Recognizing a strand edge and its neighboring helix in a DUF2325 domain

An exposed beta strand offers backbone hydrogen bonds that almost any amino acid can make, so a selective partner must also match the side chains around it. In the DUF2325 domain-containing protein, such a strand lies beside a helix, and the site mixes nonpolar surface with charges of both signs. The binder here is a nanobody of 113 residues, and numbering runs sequentially along each chain. All structures and effects come from computation, and none has been measured in the laboratory.

Target sequence: MSVVIIGGNDRMISEYKQICKEYQCKAKVFTQMPGNLKGQIGNPDLLVLFTSTVSHKMINSALKEASKKNLSIARCHSASSTALKSILSDHFIVS

Starting nanobody: DVQLQASGGGSVQAGGSLRLSCVASQNIDRFRNMGWYRQVPGSQRERVALISPDSYLLAGSVEGRFTISRDNAKNSIYLQMNNLKPEDSAVYYCRARASGSYWGQGTQVTVSS

Predicted structure:
């Protein structure tokens, strides 16, 4: 399973990837606007937007690509490890 | 125990709107999240939307058309469904999650072309 994370803290990129690995997910993390978002976003199972840490331009670009690909989108104000774990648990663990 | 009462379903023509409500018998702050799932006969329930105090999720198929919201004072969540399509026809279930899950009885949404 795969996740794309947009936003968050630069210092937490490795921790975000480790948390996703614990949920058996491959992660791509973009804390800043990449030059080729369309090509790099791919077709993940979930798009996570950490809204407190991203520009409106970055959010709008991500939403545009997600809409074209019908991606599920989680929007979260907090960019903490706890917030990411909650999102992954809620999305990938159903019981 | 927790009881969830879902309401607001009905029949509408394509392009129409409906607003679903789910009222919990307890303070909704106790739950990790609440949300809406839908099921067409013969298929698995699919997640439509989730909401917590700090975040929300919308399924790709409803992004831009549906909005989920939360009202703590009324122990309720809502699903505003705009620009409805025949593909949105299903039984919609409210769910609240803590250590396990609590489910409402469901409310039917029927969208005719």

At the start, the nanobody's CDR2 runs along the target strand, with the backbones of D54, Y56 and L58 bonded to the target's H77, R75 and I73. The binder's R32, N33, R47 and L50 gather around D90 on the target helix, while CDR3 reaches the target's C-terminal tail. This sequence is the first reference, and a design replaces the reference only by outperforming it.

The first design carries L58E in CDR2, and predicted binding is much weaker. Glutamate keeps the backbone bond to the target's I73, but the binder's framework residue E63 stops packing against I73. The new charge finds no partner here, so it may pay for shedding water without compensation.

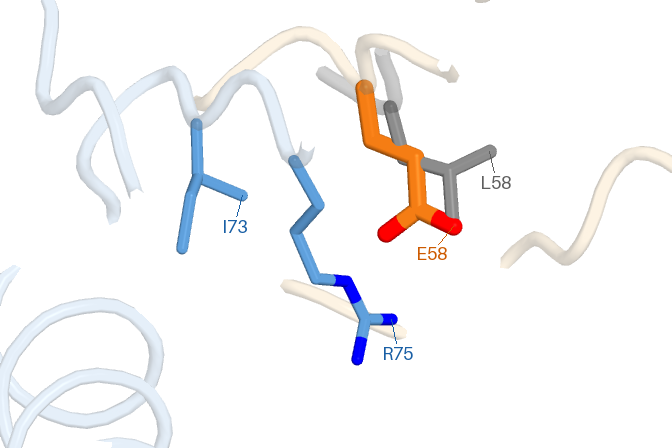
L58E beside the target's I73 and R75, with the old side chain in gray, the new one in orange and target residues in blue. These views use one predicted model apiece and draw its polar contacts as dashes; a bond that most other predictions lack is treated as absent in the text.

Combining N33H in CDR1, Y56R in CDR2 and R95K in CDR3 gives a large predicted loss. Histidine still bonds to the target's D90. Arginine 56 keeps only the backbone link to the target's R75, giving up tyrosine's packing and extra hydrogen bond, and lysine 95 lets go of the target's S95. Placing one arginine beside another is a plausible cost, though the changes cannot be separated.

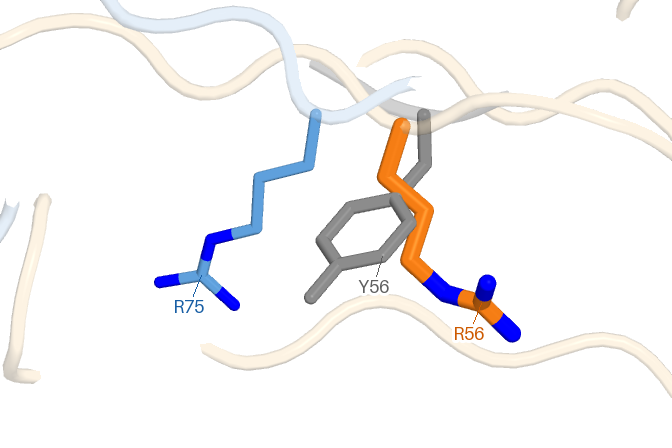
Y56R and the target's R75.

With S55Q, A59K and R95N, predicted binding falls far below the reference. Glutamine extends from the target's C76 to S86, I87 and D90, and the binder's G60 and S61 gain bonds to the target's L71 and N70. However, D54 loses its backbone bond to H77, asparagine 95 leaves the tail, and lysine 59 only grazes the target. The added contacts apparently fail to repay the disturbance.

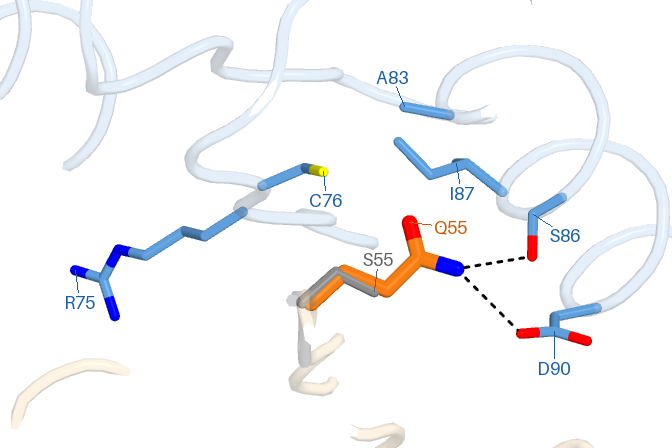
S55Q among the target's R75, C76, A83, S86, I87 and D90.

D54I alone leaves predicted binding about the same. Isoleucine preserves the backbone bond to the target's H77 and adds packing on C76 and A83. The contacts do not explain why this brings no benefit, and the reference stays.

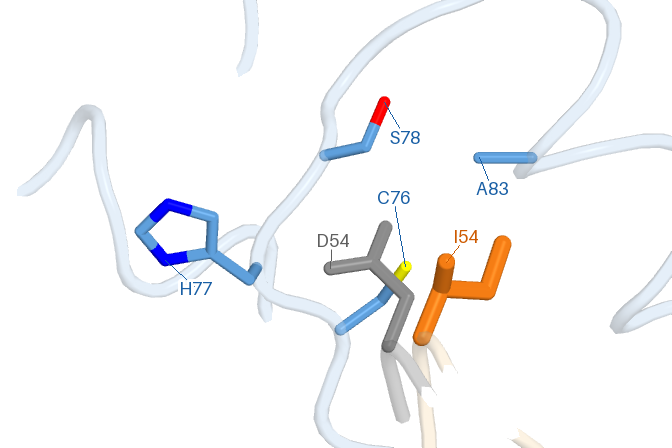
D54I near the target's C76, H77, S78 and A83.

L58Y produces a predicted loss. The backbone bond to the target's I73 survives, but the ring adds no contact, and the binder's Y56 loses a hydrogen bond to R75. The larger side chain may disturb its neighbor on the same face of the strand.

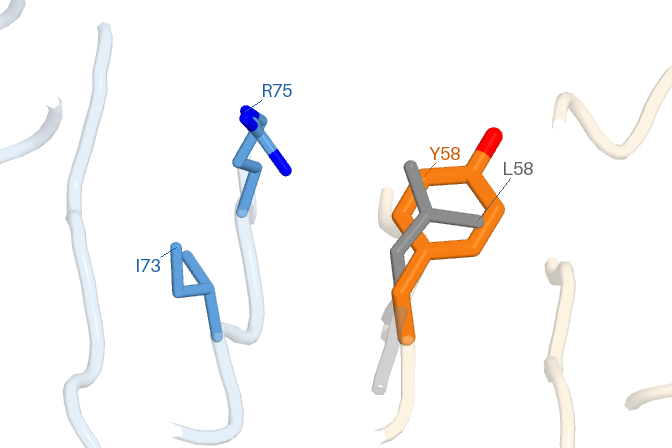
L58Y with the target's I73 and R75.

When D54Q, S55K and L58A are made together in CDR2, predicted binding is far weaker. The complex has no reliable modelled arrangement, so new contacts cannot be read. All three positions previously lay along the target strand, and a long lysine may be hard to fit where serine met C76.

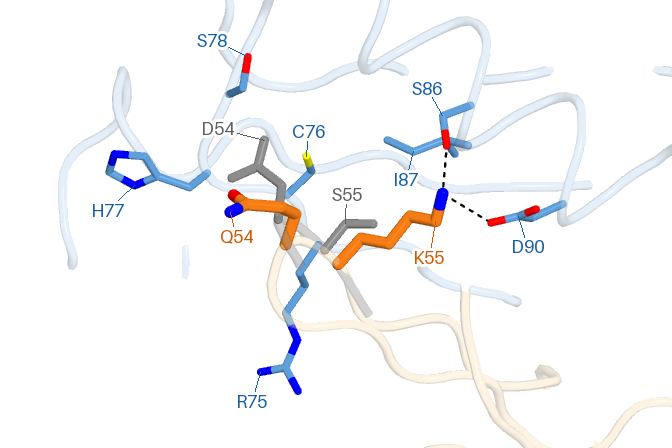
S55K and D54Q with the target's R75, C76, H77, S78, S86, I87 and D90.

The set Y56L, L57F and S101A makes no appreciable difference to predicted binding. Phenylalanine keeps the packing on the target's A74 and H91 and extends it to L46 and S72, while leucine 56 still rests on R75. Polar contacts go in exchange, including the hydrogen bonds from Y56 to R75, from the binder's R47 to the H91 side chain and from S101 to the tail, and the salt bridge from E63 to R75. These effects may cancel, and nothing is carried forward.

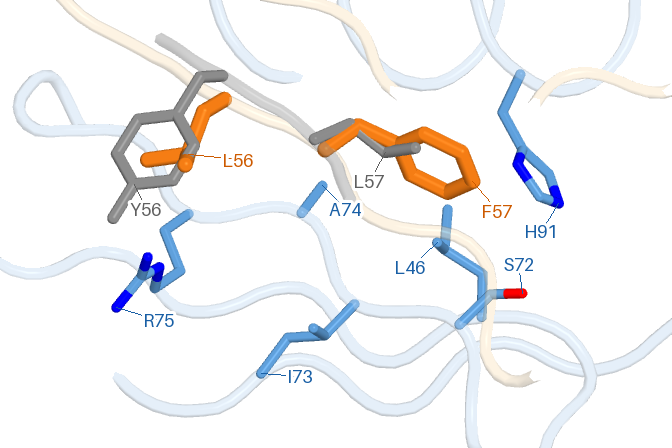
L57F and Y56L with the target's L46, S72, I73, A74, R75 and H91.

R32L, Y56W and A59P together cause a large predicted loss. No trustworthy placement of the nanobody emerges. Leucine cannot replace arginine's salt bridge to the target's D90 or its bond to S89, and proline restricts the backbone beside the paired strand. Either could matter, as could the bulk of tryptophan.

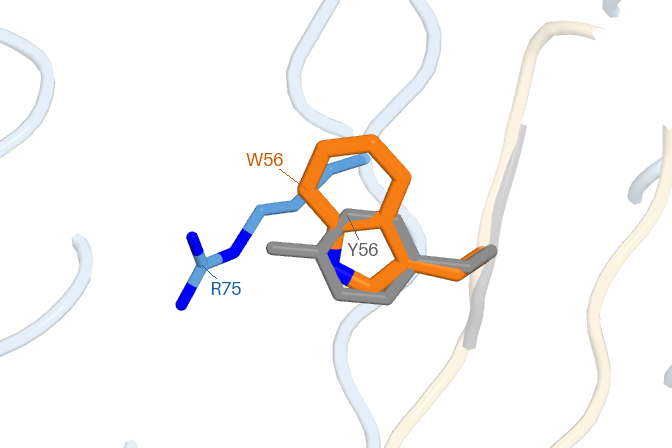
Y56W beside the target's R75.

With S55A and L57I in CDR2 and G100R in CDR3, predicted binding is stronger. Alanine packs on the target's C76 as serine did, isoleucine meets A74 and H91 as leucine did, and arginine 100 makes no lasting contact. The partners are unchanged, so any explanation is tentative: alanine removes a hydroxyl from a packing position, and beta-branched isoleucine favors strand geometry. This design becomes the reference.

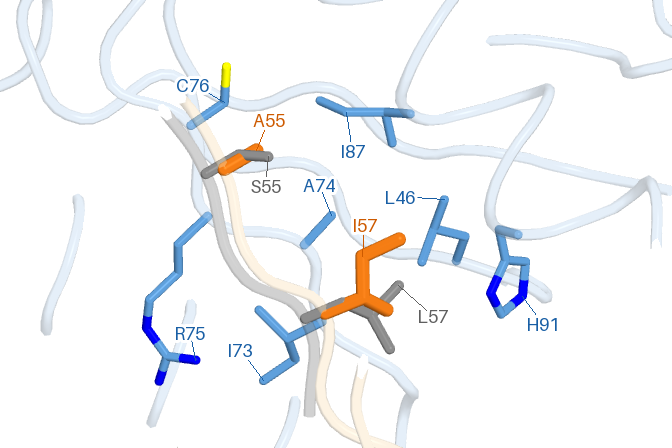
L57I and S55A with the target's L46, I73, A74, R75, C76, I87 and H91.

Adding I57V, L58R and R97F makes predicted binding much weaker. The model cannot settle on a convincing complex. Valine shortens the side chain that covered the target's A74 and H91, and arginine 58 may be repelled by the target's R75. The replaced CDR3 arginine had only brushed the tail.

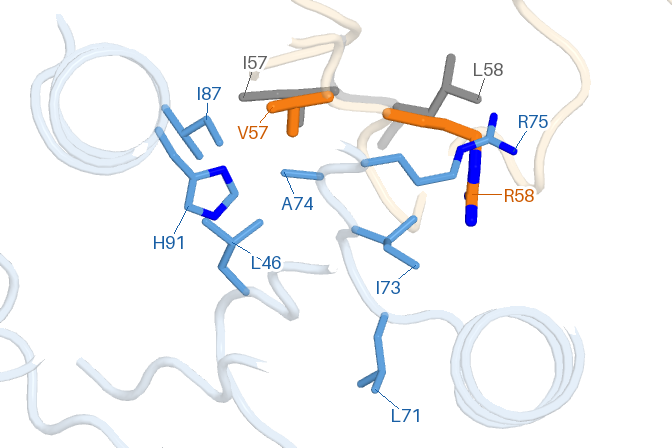
I57V and L58R with the target's L46, L71, I73, A74, R75, I87 and H91.

For A55I, A59H and S101H, the predicted loss is large. Isoleucine reaches beyond the target's C76 to S86 and I87, histidine 59 makes only glancing contact, and histidine 101 trades a hydrogen bond to the target's S95 for packing. Meanwhile the binder's D54 and G60 lose backbone bonds to H77 and S72. Glutamine at 55 also accompanied loss of the H77 bond, which suggests that bulk here pries the strands apart.

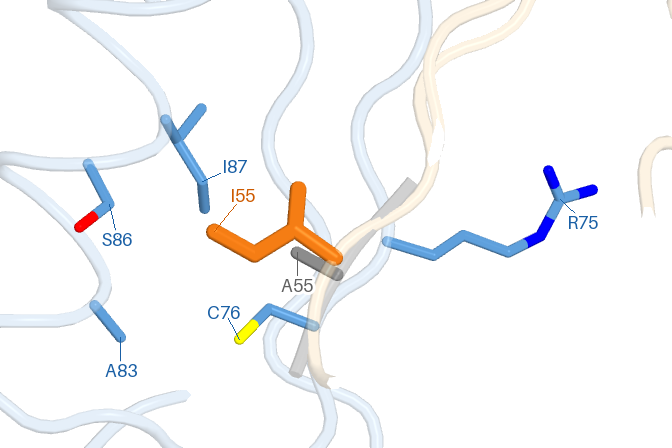
A55I among the target's R75, C76, A83, S86 and I87.

The single CDR2 change L50E weakens predicted binding sharply. Leucine packed against the target's D90, whereas glutamate puts a negative charge next to it, and the binder's R47 loses a hydrogen bond to H91. Repulsion between the carboxylates is the likely cause.

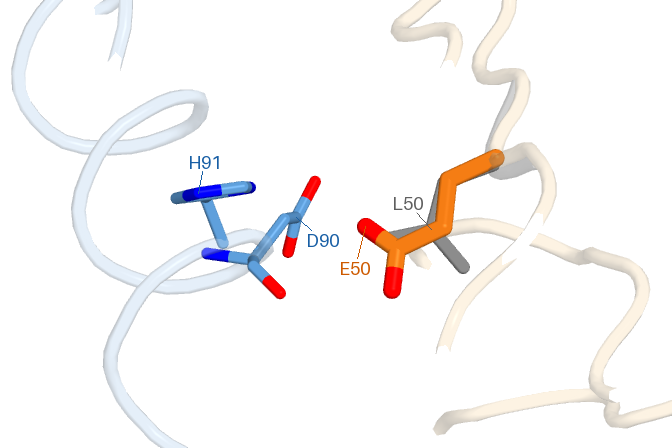
L50E facing the target's D90 and H91.

Y56S, I57V and A59Y lead to far weaker predicted binding. CDR2 slips by one residue along the target strand: valine 57 now pairs with R75, tyrosine 59 pairs with I73, and L58 takes over the packing on A74 and H91. The binder's D54 and A55 lose their hold on H77 and C76. Backbone pairing can thus survive in a register that seems to suit the side chains less well.

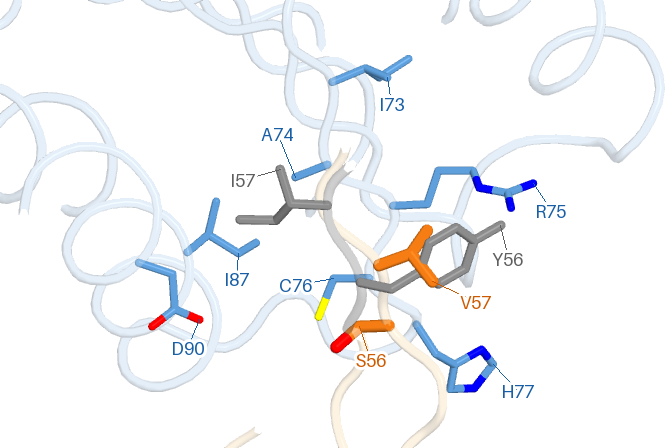
I57V and Y56S with the target's I73, A74, R75, C76, H77, I87 and D90.

D54I, now made in the reference containing A55 and I57, gives a predicted gain. Isoleucine again packs on the target's C76 and A83, although its backbone bond to H77 and the bond from the binder's G60 to S72 are absent. A nonpolar side chain plausibly suits this patch better than aspartate, but the earlier neutral result shows that the benefit depends on the surrounding sequence. The change is kept.

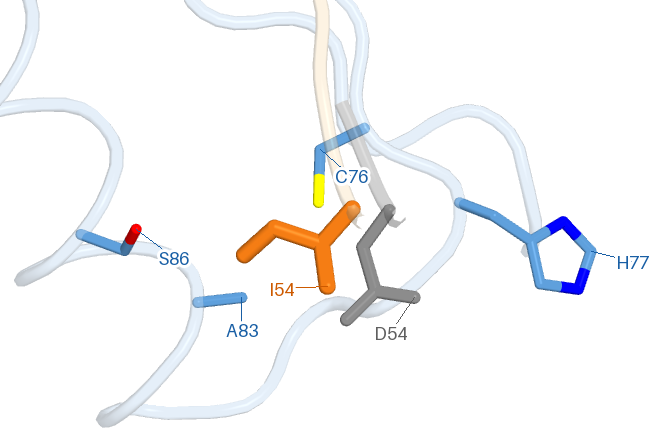
D54I with the target's C76, H77, A83 and S86.

Making D29N in CDR1 with Y56T and L58E strengthens predicted binding. Both strand positions keep their backbone bonds. Threonine gives up tyrosine's packing on the target's R75, and glutamate 58 forms a salt bridge with that arginine. The binder's E63 leaves R75 and I73 to bond with S67, G60 regains S72, and residue 29 stays out of contact. Glutamate lacked this bridge in the first design, so the smaller neighbor at 56 may give it access, although no variant isolates that effect. All three changes enter the reference.

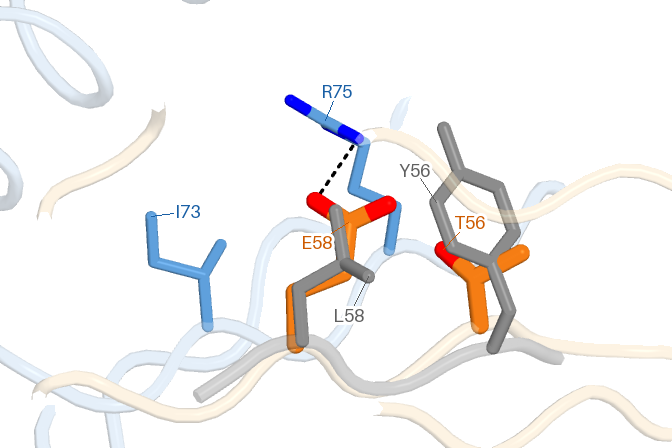
L58E and Y56T beside the target's I73 and R75.

The reversion I57L results in a predicted loss. Isoleucine packs on the target's A74, D90 and H91, while leucine here reaches only H91. Because the two are isomers, shape is the likely difference, which supports a role for isoleucine in the earlier combined gain.

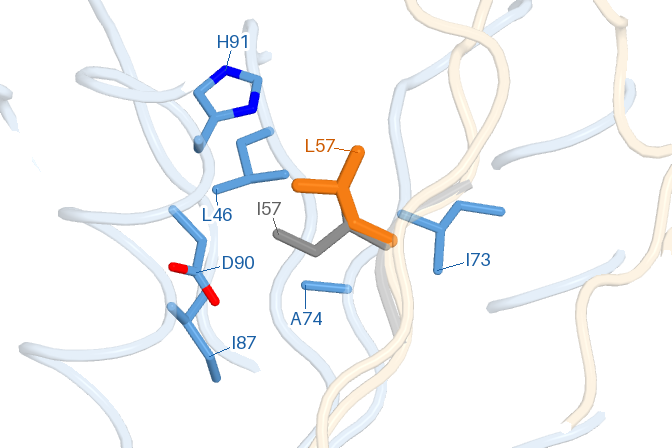
I57L with the target's L46, I73, A74, I87, D90 and H91.

With S52Y in CDR2 and R95Q and R97W in CDR3, predicted binding drops a long way. Tyrosine packs on the target's S86 and I87 and bonds to the I87 backbone, and the binder's I54 recovers its bond to H77. Only light CDR3 contacts with the tail disappear, so the contacts leave the size of this loss unexplained.

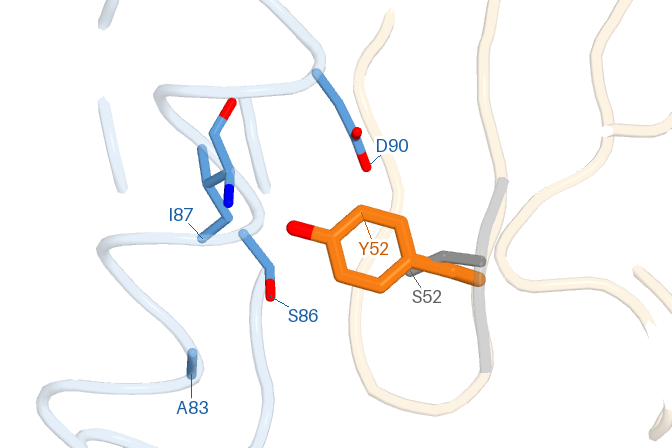
S52Y against the target's A83, S86, I87 and D90.

L50K, I54V and E58R bring a large predicted loss. Lysine exchanges packing on the target's D90 for a bond to its backbone, and valine is too short to keep firm contact with C76 and A83. Arginine 58 replaces the salt bridge with a like charge near the target's R75, while the binder's G60 and S61 shift toward L71 and N70. Repulsion and poorer packing probably both contribute.

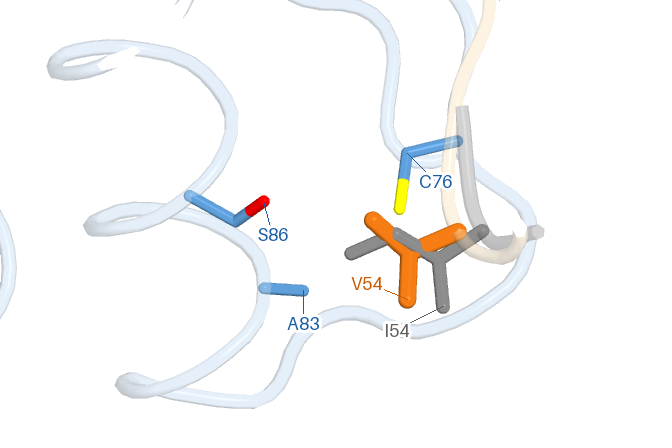
I54V near the target's C76, A83 and S86.

After I57Y alone, predicted binding is much weaker. Tyrosine keeps contact with the target's H91, reaches L46 and bonds to S72, but abandons A74 and D90. The binder's R47 loses its bond to the D90 backbone, and E63 returns to I73 and R75. Phenylalanine was tolerated in a different background, so the hydroxyl or the altered neighbors may matter more than the ring itself.

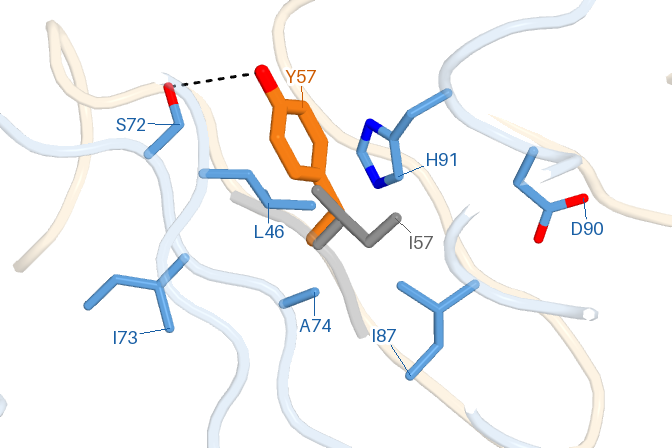
I57Y with the target's L46, S72, I73, A74, I87, D90 and H91.

The best design overall carries D29N, D54I, S55A, Y56T, L57I, L58E and G100R. Its predicted binding is far stronger than that of the starting nanobody, and its interface is modelled with confidence.

Final nanobody: DVQLQASGGGSVQAGGSLRLSCVASQNINRFRNMGWYRQVPGSQRERVALISPIATIEAGSVEGRFTISRDNAKNSIYLQMNNLKPEDSAVYYCRARASRSYWGQGTQVTVSS

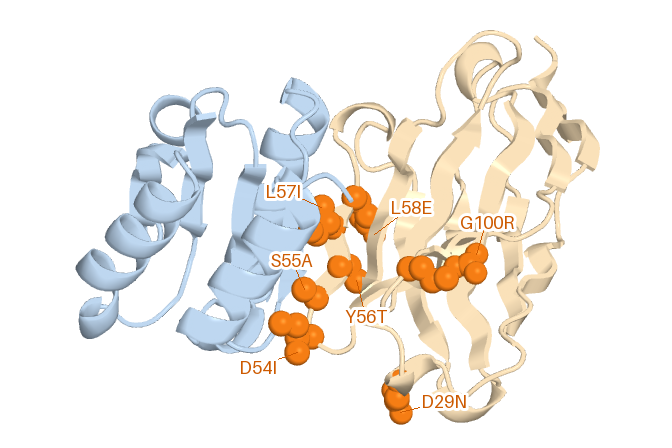
The whole final complex, with the target in pale blue, the binder in pale orange and side chains that differ from the start as orange spheres.

For this target, the predictions favor a CDR2 strand held in register, with binder positions 56 and 58 paired to the backbone of the target's R75 and I73. They favor isoleucine at 54 over the target's C76 and A83, a small residue such as alanine at 55, and isoleucine at 57 against A74, D90 and H91. Glutamate at 58 is favored where it can reach R75, as it does alongside threonine 56. Around the target's D90 and H91, the best design retains the polar contacts of R32, N33 and R47 and the nonpolar side chain of L50.

The predictions disfavor an acid at 50, and leucine or tyrosine in place of isoleucine 57. With less certainty, since these changes came in groups, they also disfavor bulk at 55, valine at 57, arginine near the target's R75 and replacement of the binder's A59 or R95. Complementary shape and paired charges appear to count for more than simply touching more of the target.